Reading an Antibody Interface on a SiaC-Family Domain

The target is a SiaC family regulatory phosphoprotein domain-containing protein from Cytophagales, and the binder is an antibody Fv with one heavy and one light chain. Everything reported here, structures and outcomes alike, is a computed prediction; nothing has been measured, and whether any of these designs binds is unknown.

Target: MNSLYIDKETYTPFIHFNTTNNHFQISGESSSEDSNNFYNPVLTWLDNYLANDRRSIKFDIYISYYNTHSSQVVFQILDKMNSHAMKQHVSVDVNWHVGILDVDMKEDGEDFKEDFTALKFNILETQEA

Starting binder: VH: DVQLQESGPSLVKPSQTLSLTCSVTGDSVTSQYWSWIRKFPGNRLEYMGYVSNTGEAGYNPSLKSRISITRDTSKNQYYLDLNSVTTEDTATYYCANRSGNYWGQGTLVTVSA VL: DIVLTQSPATLSVTPGNSVSLSCRASQSVAKYLHWYQQKSHESPRLLIKYASKLMSGIPSRFSGSGSGTDFTLSINSVETEDFGMYFCQQSLYEILTFGGGTKLEIK

Co-folded model of the target and the binder:
């Protein structure tokens, strides 16, 4: 199945779900008022891919800000990853990257970690450039 | 402004390796995904592959065993190596950012005995 | 593989008339379809991103429409500088693909 790739825009993040090595990443801001149209092909792609994939996944998330709908989509994505880990008995390593001063995103990461116990969920703090 | 410049041989013999360099100015080779694209006689465009902002590469499956795309961050350059070329690899080769905003001028490479 | 099929292969037009160029994808690419112009001895030039977003510096006589599998590039009142090749390209997937092109030529 072809790897998913979506360029970053002002209000939508970069997405690269690489099927060769099962390295998935989301990076940037997710604040579009049209987030349903942005994320629908992402969610569809994930459903199709995970129906047939049996391998471990590494998932790097670098979201600097998201609106309410985007946070709900992130929840759905992580739920699909959690289910994949359980059903296929594989490791899904989620790295939640936050800026060292971003208390709100760090708290959201801790909440997701508590919600999705089948994931190897790591909260990684980075210095801003 | 971002500028891209291809360099390398204009003539390569069959079975040899075609090696091209793209020099990037006005941006870092680590800032985005950078691509190689070629245009065959008859105006067909083919995406060959990319090197990512982290140095990972992805390749068109039609080329997968023959192609390598790499970068040198200290020179701010990225490279194309295409092994075992045939006359069917004769094309104009372009470097470009993956978003398609910036293109080199292109370099014609002829594969001929 | 995503195949993009452009039609017609060649389009002859008298300057001042309007034309439409078609691009069809073998499966949905959502809005991630882009249009390029390439004149002889030049590099491709991005005209339209995301099906309908006109790039800065591109004349307003160019417009794009469509989503999913069917896309159209329209040129209202073709000018002599518009003759050349036009390519569609998809970017929903890691490996980009281009259409076969439409040659726009003077009638």
């Amino acid at each position: 199945m072809n790897s998913l790739y979506i360029d970053k825009e002002t209000y939508t993040p970069f997405i690269h779900f690489n099927t060769t090595n099962n390295h998935f990443q989301i990076s940037g801001e997710s604040s579009s008022e049209d987030s349903n149209n942005f994320y629908n092909p992402v969610l569809t792609w994930l459903d199709n891919y995970l129906a047939n994939d049996r391998r471990s996944i590494k998932f790097d998330i670098y979201i600097s800000y998201y609106n309410t709908h985007s946070s709900q989509v992130v929840f759905q994505i992580l739920d699909k990853m959690n289910s994949h880990a359980m059903k296929q008995h594989v490791s899904v390593d989620v790295n939640w990257h936050v800026g060292i001063l971003d208390v709100d995103m760090k708290e959201d990461g801790e909440d997701f970690k508590e919600d999705f116990t089948a994931l190897k969920f790591n909260i990684l703090e980075t210095q801003e450039a | 402004d971002v500028q891209l410049q291809e360099s390398g041989p204009s003539l390569v013999k069959p079975s040899q390796t075609l090696s091209l360099t793209c020099s990037v100015t006005g941006d870092s080779v680590t800032s985005q995904y950078w691509s190689w694209i070629r245009k065959f006689p008859g105006n067909r465009l083919e995406y060959m592959g990319y090197v990512s902002n982290t140095g990972e590469a992805g390749y068109n499956p039609s080329l997968k065993s023959r192609i390598s795309i790499t970068r040198d961050t200290s020179k701010n350059q990225y490279y194309l190596d295409l092994n075992s070329v045939t006359t069917e690899d004769t094309a104009t080769y372009y470097c470009a950012n993956r978003s398609g905003n910036y293109w080199g001028q292109g370099t014609l490479v002829t594969v001929s005995a | 593989d995503i195949v993009l099929t452009q039609s017609p292969a060649t389009l002859s037009v008298t300057p001042g008339n309007s034309v439409s160029l078609s691009c069809r994808a073998s499966q949905s690419v959502a809005k991630y379809l882009h249009w390029y112009q390439q004149k002889s001895h030049e590099s491709p030039r991005l005209l339209i991103k995301y099906a309908s977003k006109l790039m800065s510096g591109i004349p307003s006589r160019f417009s794009g429409s469509g989503s999913g599998t069917d896309f159209t590039l329209s040129i209202n009142s073709v000018e002599t500088e518009d003759f050349g090749m036009y390519f569609c390209q998809q970017s929903l997937y890691e490996i980009l693909t281009f259409g076969g092109g439409t040659k726009l030529e003077i009638k």

Residues are numbered sequentially along each chain as shown, not by an antibody numbering scheme. In the modelled starting complex, the site centres on a target strand running through Leu4, Tyr5 and Ile6, flanked by Asn2, Ser3, Asp7 and Glu9 in loops, His16 on a strand and Pro41 on a helix. It therefore offers a greasy, partly aromatic middle with acidic residues to one side. The heavy chain reaches it mainly through Tyr33, Arg98 and Ser99, the light chain through Ala30, Tyr32, Lys49, Tyr50, Leu92, Tyr93 and Glu94.

Each variant below is built on the incumbent, meaning the best design so far, and is compared with it. Pause after each change is named and predict the result.

1. The first variant carries one change, light-chain Y32M in CDR-L1. Introduced into the binder, it gives a predicted affinity that is badly compromised, so the starting design remains the incumbent. Tyr32 packs on target Ile6 in the starting model. With Met32 the model offers no placement worth trusting, so the new contacts cannot be read. A plausible reason is that Met, though hydrophobic, lacks the flat aromatic ring that Tyr lays against Ile6.

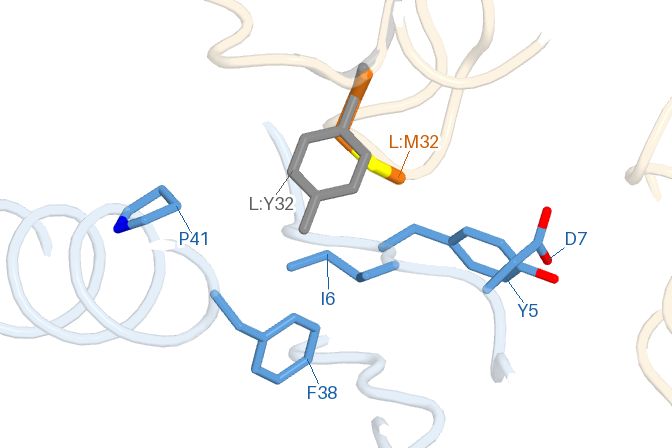
Light-chain Y32M laid onto the earlier design's pose, with the old side chain in gray, the new one in orange and target residues Tyr5, Ile6, Asp7, Phe38 and Pro41 in blue. The close-ups each come from a single predicted structure, whose polar contacts are dashed; the text goes by what most predictions agree on, which may be fewer bonds.

2. The next variant combines heavy-chain Y50T in CDR-H2 with light-chain Y50M in CDR-L2 and Y93F in CDR-L3. Binding to the target is what is examined, and the predicted result is a loss relative to the incumbent, which stays. Before the changes, heavy-chain Tyr50 only grazes target His16, light-chain Tyr50 packs on and hydrogen-bonds to Glu9, and light-chain Tyr93 packs on Asn2. The variant's own pose is too uncertain to interpret. Met cannot replace the side-chain hydrogen bond to Glu9, which may contribute, but the three changes cannot be separated.

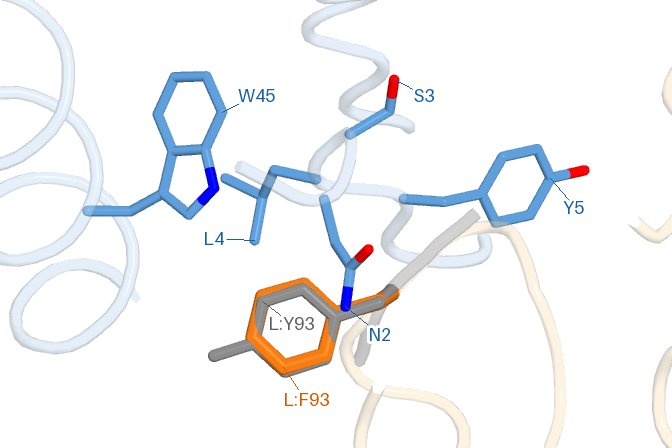
Light-chain Y93F, with target residues Asn2, Ser3, Leu4, Tyr5 and Trp45.

3. Here the changes are heavy-chain Y50F, heavy-chain S99R in CDR-H3 and light-chain L92V in CDR-L3. Flag on this trio: possible affinity loss, predicted to be large. The incumbent is kept. In it, heavy-chain Ser99 hydrogen-bonds to target Asp7, while light-chain Leu92 packs on Leu4 and Ile6 and pairs backbone to backbone with Tyr5. No reliable arrangement emerges for the variant. Val is smaller than Leu and may fill the greasy patch less well, though the blame cannot be assigned to any one change.

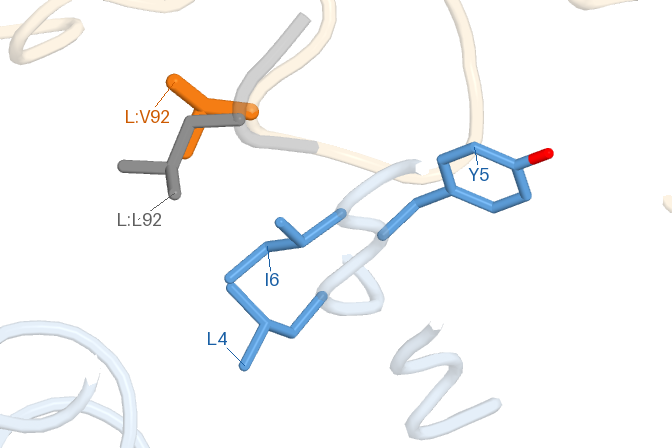
Light-chain L92V, with target residues Leu4, Tyr5 and Ile6.

4. This variant joins heavy-chain R98S in CDR-H3, light-chain Y32R and light-chain S91G in CDR-L3. Our model suggests that the combination strongly hinders recognition of the target, and the incumbent stands. Heavy-chain Arg98 had packed on target Tyr5, light-chain Tyr32 on Ile6, and light-chain Ser91 had only brushed Tyr5. Again the modelled pose is not dependable. Placing a charged Arg against the hydrophobic Ile6 is a likely part of the problem, but only a part that can be suspected, not isolated.

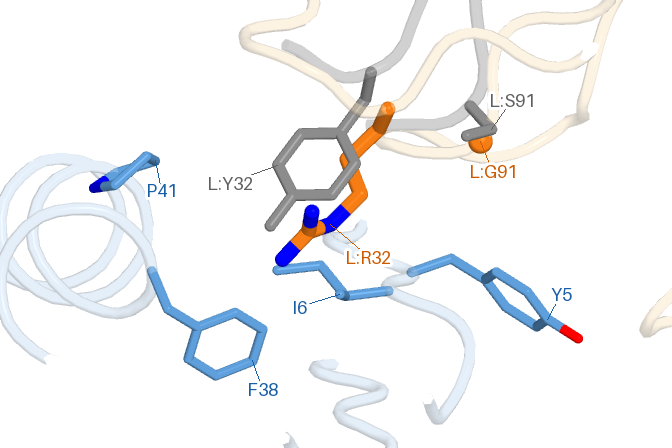
Light-chain Y32R and S91G, with target residues Tyr5, Ile6, Phe38 and Pro41.

5. The single change is light-chain I95L, in CDR-L3. It is this variant whose binding to the target is assessed here, and that binding is predicted to be stronger than the incumbent's, so Leu95 is carried forward. Neither Ile95 nor Leu95 makes a steady contact with the target. The two side chains are isomers, equal in size and greasiness but different in shape. The contacts do not explain the gain.

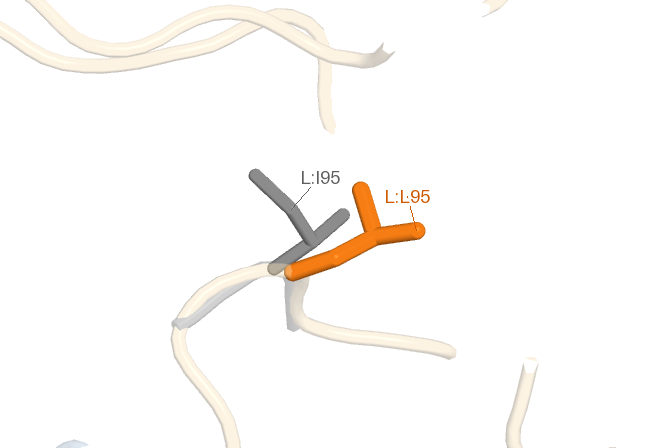
Light-chain I95L, where no target residue is close enough to be drawn.

6. The change is heavy-chain R98K. Introduced into the binder, it gives a predicted affinity that is improved, and Lys98 joins Leu95 in the new incumbent. Lys98 packs on target Tyr5 just as Arg98 did, and it keeps the positive charge. Elsewhere, light-chain Glu94 loses a hydrogen bond to Ser3. With one contact preserved and another lost, the listed contacts give no reason for the improvement.

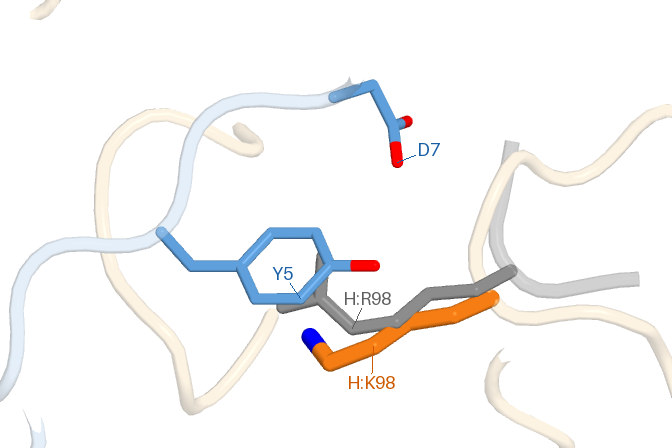
Heavy-chain R98K, with target residues Tyr5 and Asp7.

7. The change is light-chain L33V in CDR-L1. Binding to the target is what is examined, and the predicted result is parity with the incumbent, which is retained with Leu33. Position 33 of the light chain has no steady target contact with either residue. Around it, light-chain Lys31 gains a salt bridge with target Glu9 while light-chain Tyr50 loses its hydrogen bond to the same residue. One polar contact replaces another, which may be why the prediction hardly moves.

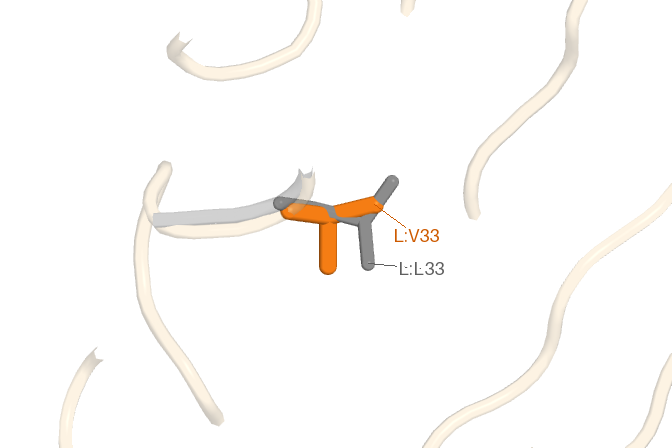
Light-chain L33V, where no target residue is close enough to be drawn.

8. The change is light-chain Y32F, which removes only a hydroxyl group. Flag on Y32F: possible affinity loss. The incumbent keeps Tyr32. This is a surprise on contacts alone, because Tyr32 packs on target Ile6, whereas Phe32 packs on both Ile6 and Phe38. More hydrophobic contact does not translate into a better prediction here, and the model gives no visible reason.

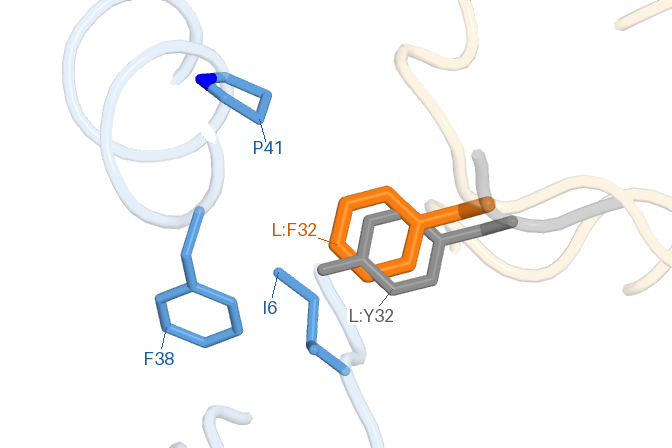
Light-chain Y32F, with target residues Ile6, Phe38 and Pro41.

9. Three light-chain changes come together: Y32H, K49A in the framework and Y50F in CDR-L2. Our model suggests that they strongly hinder recognition of the target, so none is adopted. In the incumbent, Tyr32 packs on target Ile6, Lys49 now only skims Asp7, and Tyr50 packs on and hydrogen-bonds to Glu9. The variant yields no pose firm enough to analyse. K49A removes a positive charge and Y50F a hydroxyl from the side of the binder facing acidic residues, which may matter, but their shares are unknown.

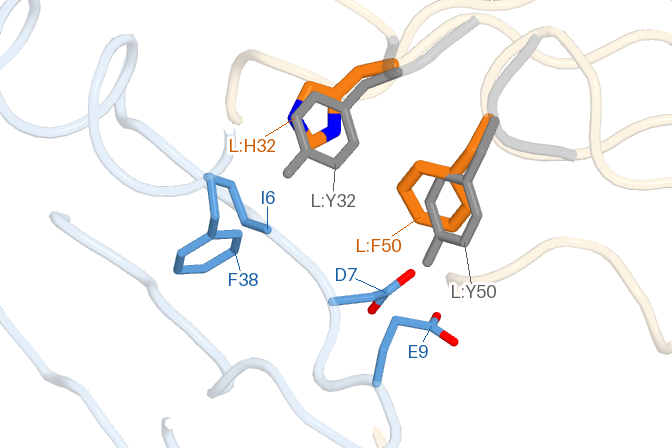
Light-chain Y32H and Y50F laid onto the earlier design's pose, with target residues Ile6, Asp7, Glu9 and Phe38.

10. Light-chain Y32F returns, now accompanied by light-chain S91A and Y93F. It is the triple variant whose binding to the target is assessed here, and that binding is predicted to be stronger than the incumbent's, so all three changes are carried forward. Phe32 again packs on target Ile6 and Phe38. Ala91 lightly touches Tyr5 and Ile6, where Ser91 touched only Tyr5, and Phe93 packs on Leu4 as well as Asn2. Light-chain Lys49 also gains a salt bridge with Glu9. Less polar side chains may suit this greasy strand. Since Y32F alone was predicted to be harmful, the gain depends on its partners or on the combination.

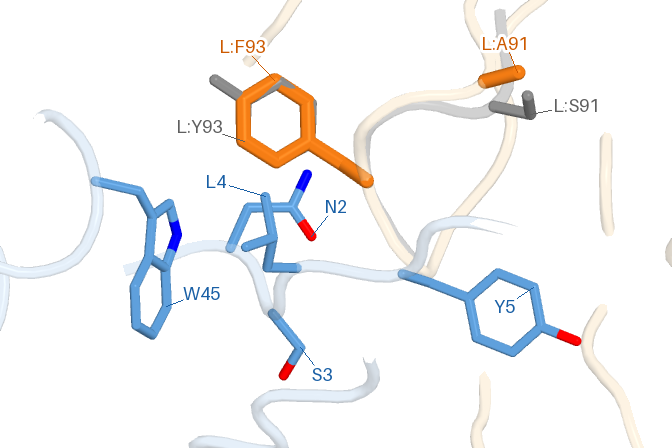
Light-chain S91A and Y93F, with target residues Asn2, Ser3, Leu4, Tyr5 and Trp45.

11. This variant combines heavy-chain Y33P in CDR-H1, heavy-chain K98R and light-chain M55L in CDR-L2. Introduced into the binder, the set gives a predicted affinity that is improved, and all three changes enter the incumbent. Tyr33 had packed on target Tyr5, Phe14 and His16 and hydrogen-bonded to His16; Pro33 merely grazes Tyr5. In exchange, heavy-chain Tyr50 packs on Tyr5, and light-chain Glu94 packs on Tyr5 and His16. Arg98 still packs on Tyr5 and adds a salt bridge with Asp7, while heavy-chain Ser99 loses its hydrogen bond there. Light-chain residue 55 has no steady contact before or after. The new contacts may outweigh the lost ones, but no single change can claim the gain.

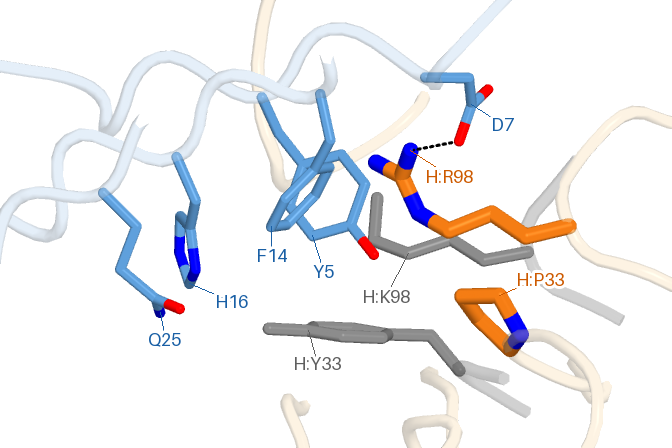
Heavy-chain Y33P and K98R, with target residues Tyr5, Asp7, Phe14, His16 and Gln25.

12. The change is light-chain F32M. Binding to the target is what is examined, and the predicted result is a loss relative to the incumbent, which keeps Phe32. Met32 still packs on target Ile6 but gives up Phe38. Nearby, light-chain Phe93 loses its packing on Leu4, and Glu94 its packing on His16. The missing aromatic ring is a reasonable suspect, although the Phe38 contact alone did not rescue Y32F earlier.

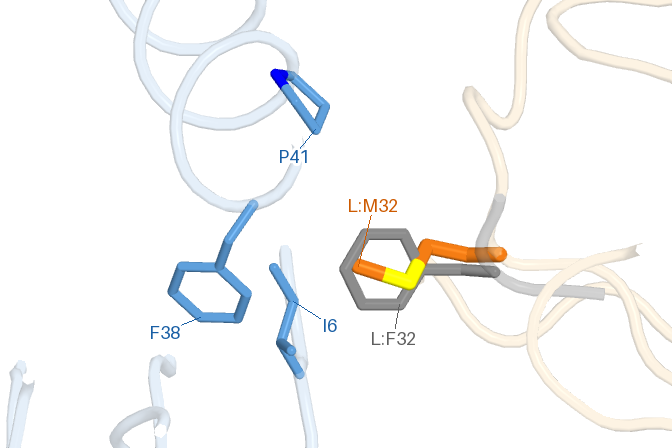
Light-chain F32M, with target residues Ile6, Phe38 and Pro41.

13. The change is light-chain F93N. Flag on F93N: possible affinity loss, predicted to be large. Phe93 stays in the incumbent, where it packs on target Asn2 and Leu4. With Asn93 the model cannot settle the complex convincingly, so no replacement contacts can be claimed. Asn is smaller and polar, and probably a poor substitute for an aromatic ring beside Leu4.

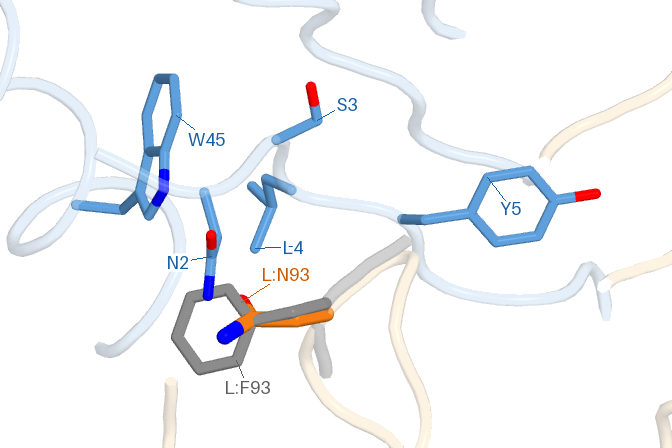
Light-chain F93N, with target residues Asn2, Ser3, Leu4, Tyr5 and Trp45.

14. The change is light-chain L92T. Our model suggests that it strongly hinders recognition of the target, and Leu92 is kept. This variant is instructive because the backbone hydrogen bonding with target Tyr5 survives, while the side-chain packing on Leu4 and Ile6 disappears. Light-chain Glu94 also loses its hydrogen bond to and packing on His16. Thr is smaller and more polar than Leu, so it likely serves this hydrophobic patch less well.

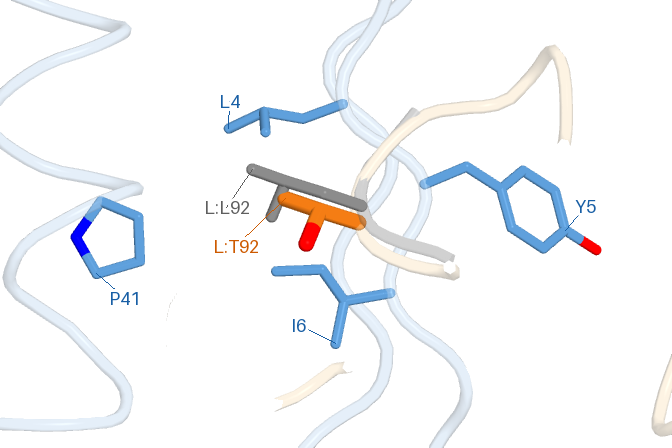
Light-chain L92T, with target residues Leu4, Tyr5, Ile6 and Pro41.

15. The change is heavy-chain R98S, now tested alone. It is this variant whose binding to the target is assessed here, and that binding is predicted to be much weaker than the incumbent's, so Arg98 remains. Arg98 packs on target Tyr5 and forms a salt bridge with Asp7. Ser98 just touches Asp7. Ser is short and uncharged, which plausibly accounts for the loss of both interactions.

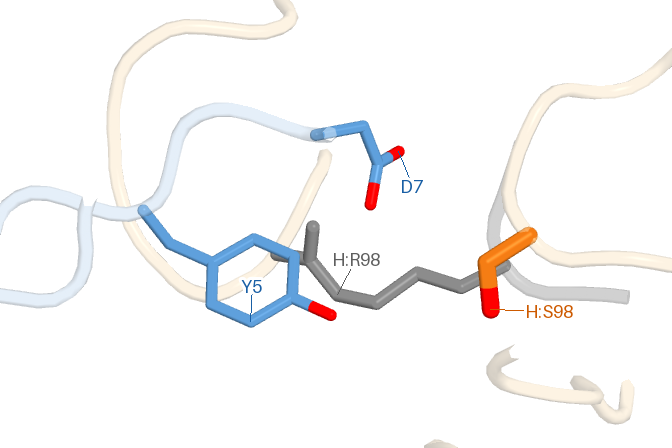
Heavy-chain R98S, with target residues Tyr5 and Asp7.

16. The change is heavy-chain P33F. Introduced into the binder, it gives a predicted affinity that is badly compromised, and Pro33 is retained. Phe33 packs on target Tyr5 and Phe14, where Pro33 only grazed Tyr5, and heavy-chain Ser99 regains a hydrogen bond to Asp7. Yet heavy-chain Tyr50 and light-chain Glu94 stop packing on Tyr5, and heavy-chain Arg98 loses its salt bridge with Asp7. The likeliest reading is that the neighbours lose more than Phe33 gains.

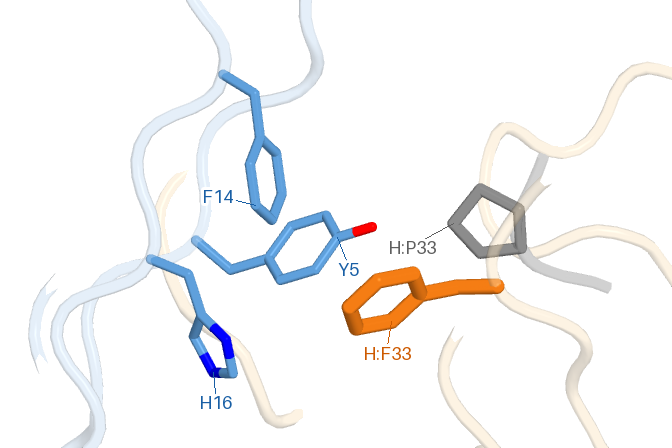
Heavy-chain P33F, with target residues Tyr5, Phe14 and His16.

The overall best is therefore the incumbent formed with Y33P, K98R and M55L. Relative to the start it carries heavy-chain Y33P and light-chain Y32F, M55L, S91A, Y93F and I95L; heavy-chain residue 98 has gone from Arg to Lys and back. Its predicted binding is far better than that of the starting design, and its modelled interface is confident.

Final binder: VH: DVQLQESGPSLVKPSQTLSLTCSVTGDSVTSQPWSWIRKFPGNRLEYMGYVSNTGEAGYNPSLKSRISITRDTSKNQYYLDLNSVTTEDTATYYCANRSGNYWGQGTLVTVSA VL: DIVLTQSPATLSVTPGNSVSLSCRASQSVAKFLHWYQQKSHESPRLLIKYASKLLSGIPSRFSGSGSGTDFTLSINSVETEDFGMYFCQQALFELLTFGGGTKLEIK

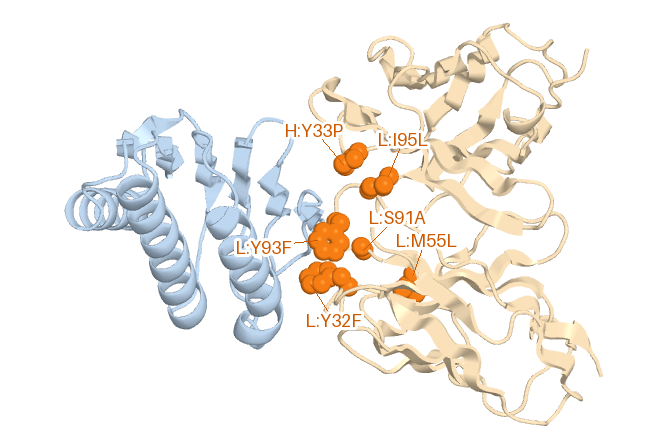
The whole final complex, with the target in pale blue, the binder in pale orange and the side chains that differ from the start as orange spheres.

What does this target want from a binder? The predictions favor a greasy light-chain centre. Position 92 should be Leu, packing on target Leu4 and Ile6: Thr alone fares much worse, and Val appears only in a losing combination. Position 93 should be aromatic, since Asn is strongly disfavored; Phe arrives in a winning set, so its own advantage over Tyr is unproven. Position 32 also favors an aromatic ring against Ile6. Met is predicted to be worse than either Tyr or Phe, while the choice between those two seems to depend on the surrounding residues.

The acidic edge calls for positive charge and hydrogen bonding. Heavy-chain position 98 favors a long, positively charged side chain that packs on Tyr5 and can reach Asp7; Lys and Arg each appear in improved designs, and Ser should be avoided. Light-chain Lys49 and Tyr50, both facing Glu9 in the final model, look worth keeping, though their replacements were tried only in combinations.

At heavy-chain position 33, the predictions favor Pro over Phe in the final setting, leaving room for the contacts of Tyr50, Arg98 and light-chain Glu94. Whether Pro beats the original Tyr by itself is untested. Finally, the I95L result warns that residues without target contacts can still shift a prediction, for reasons the contacts do not show.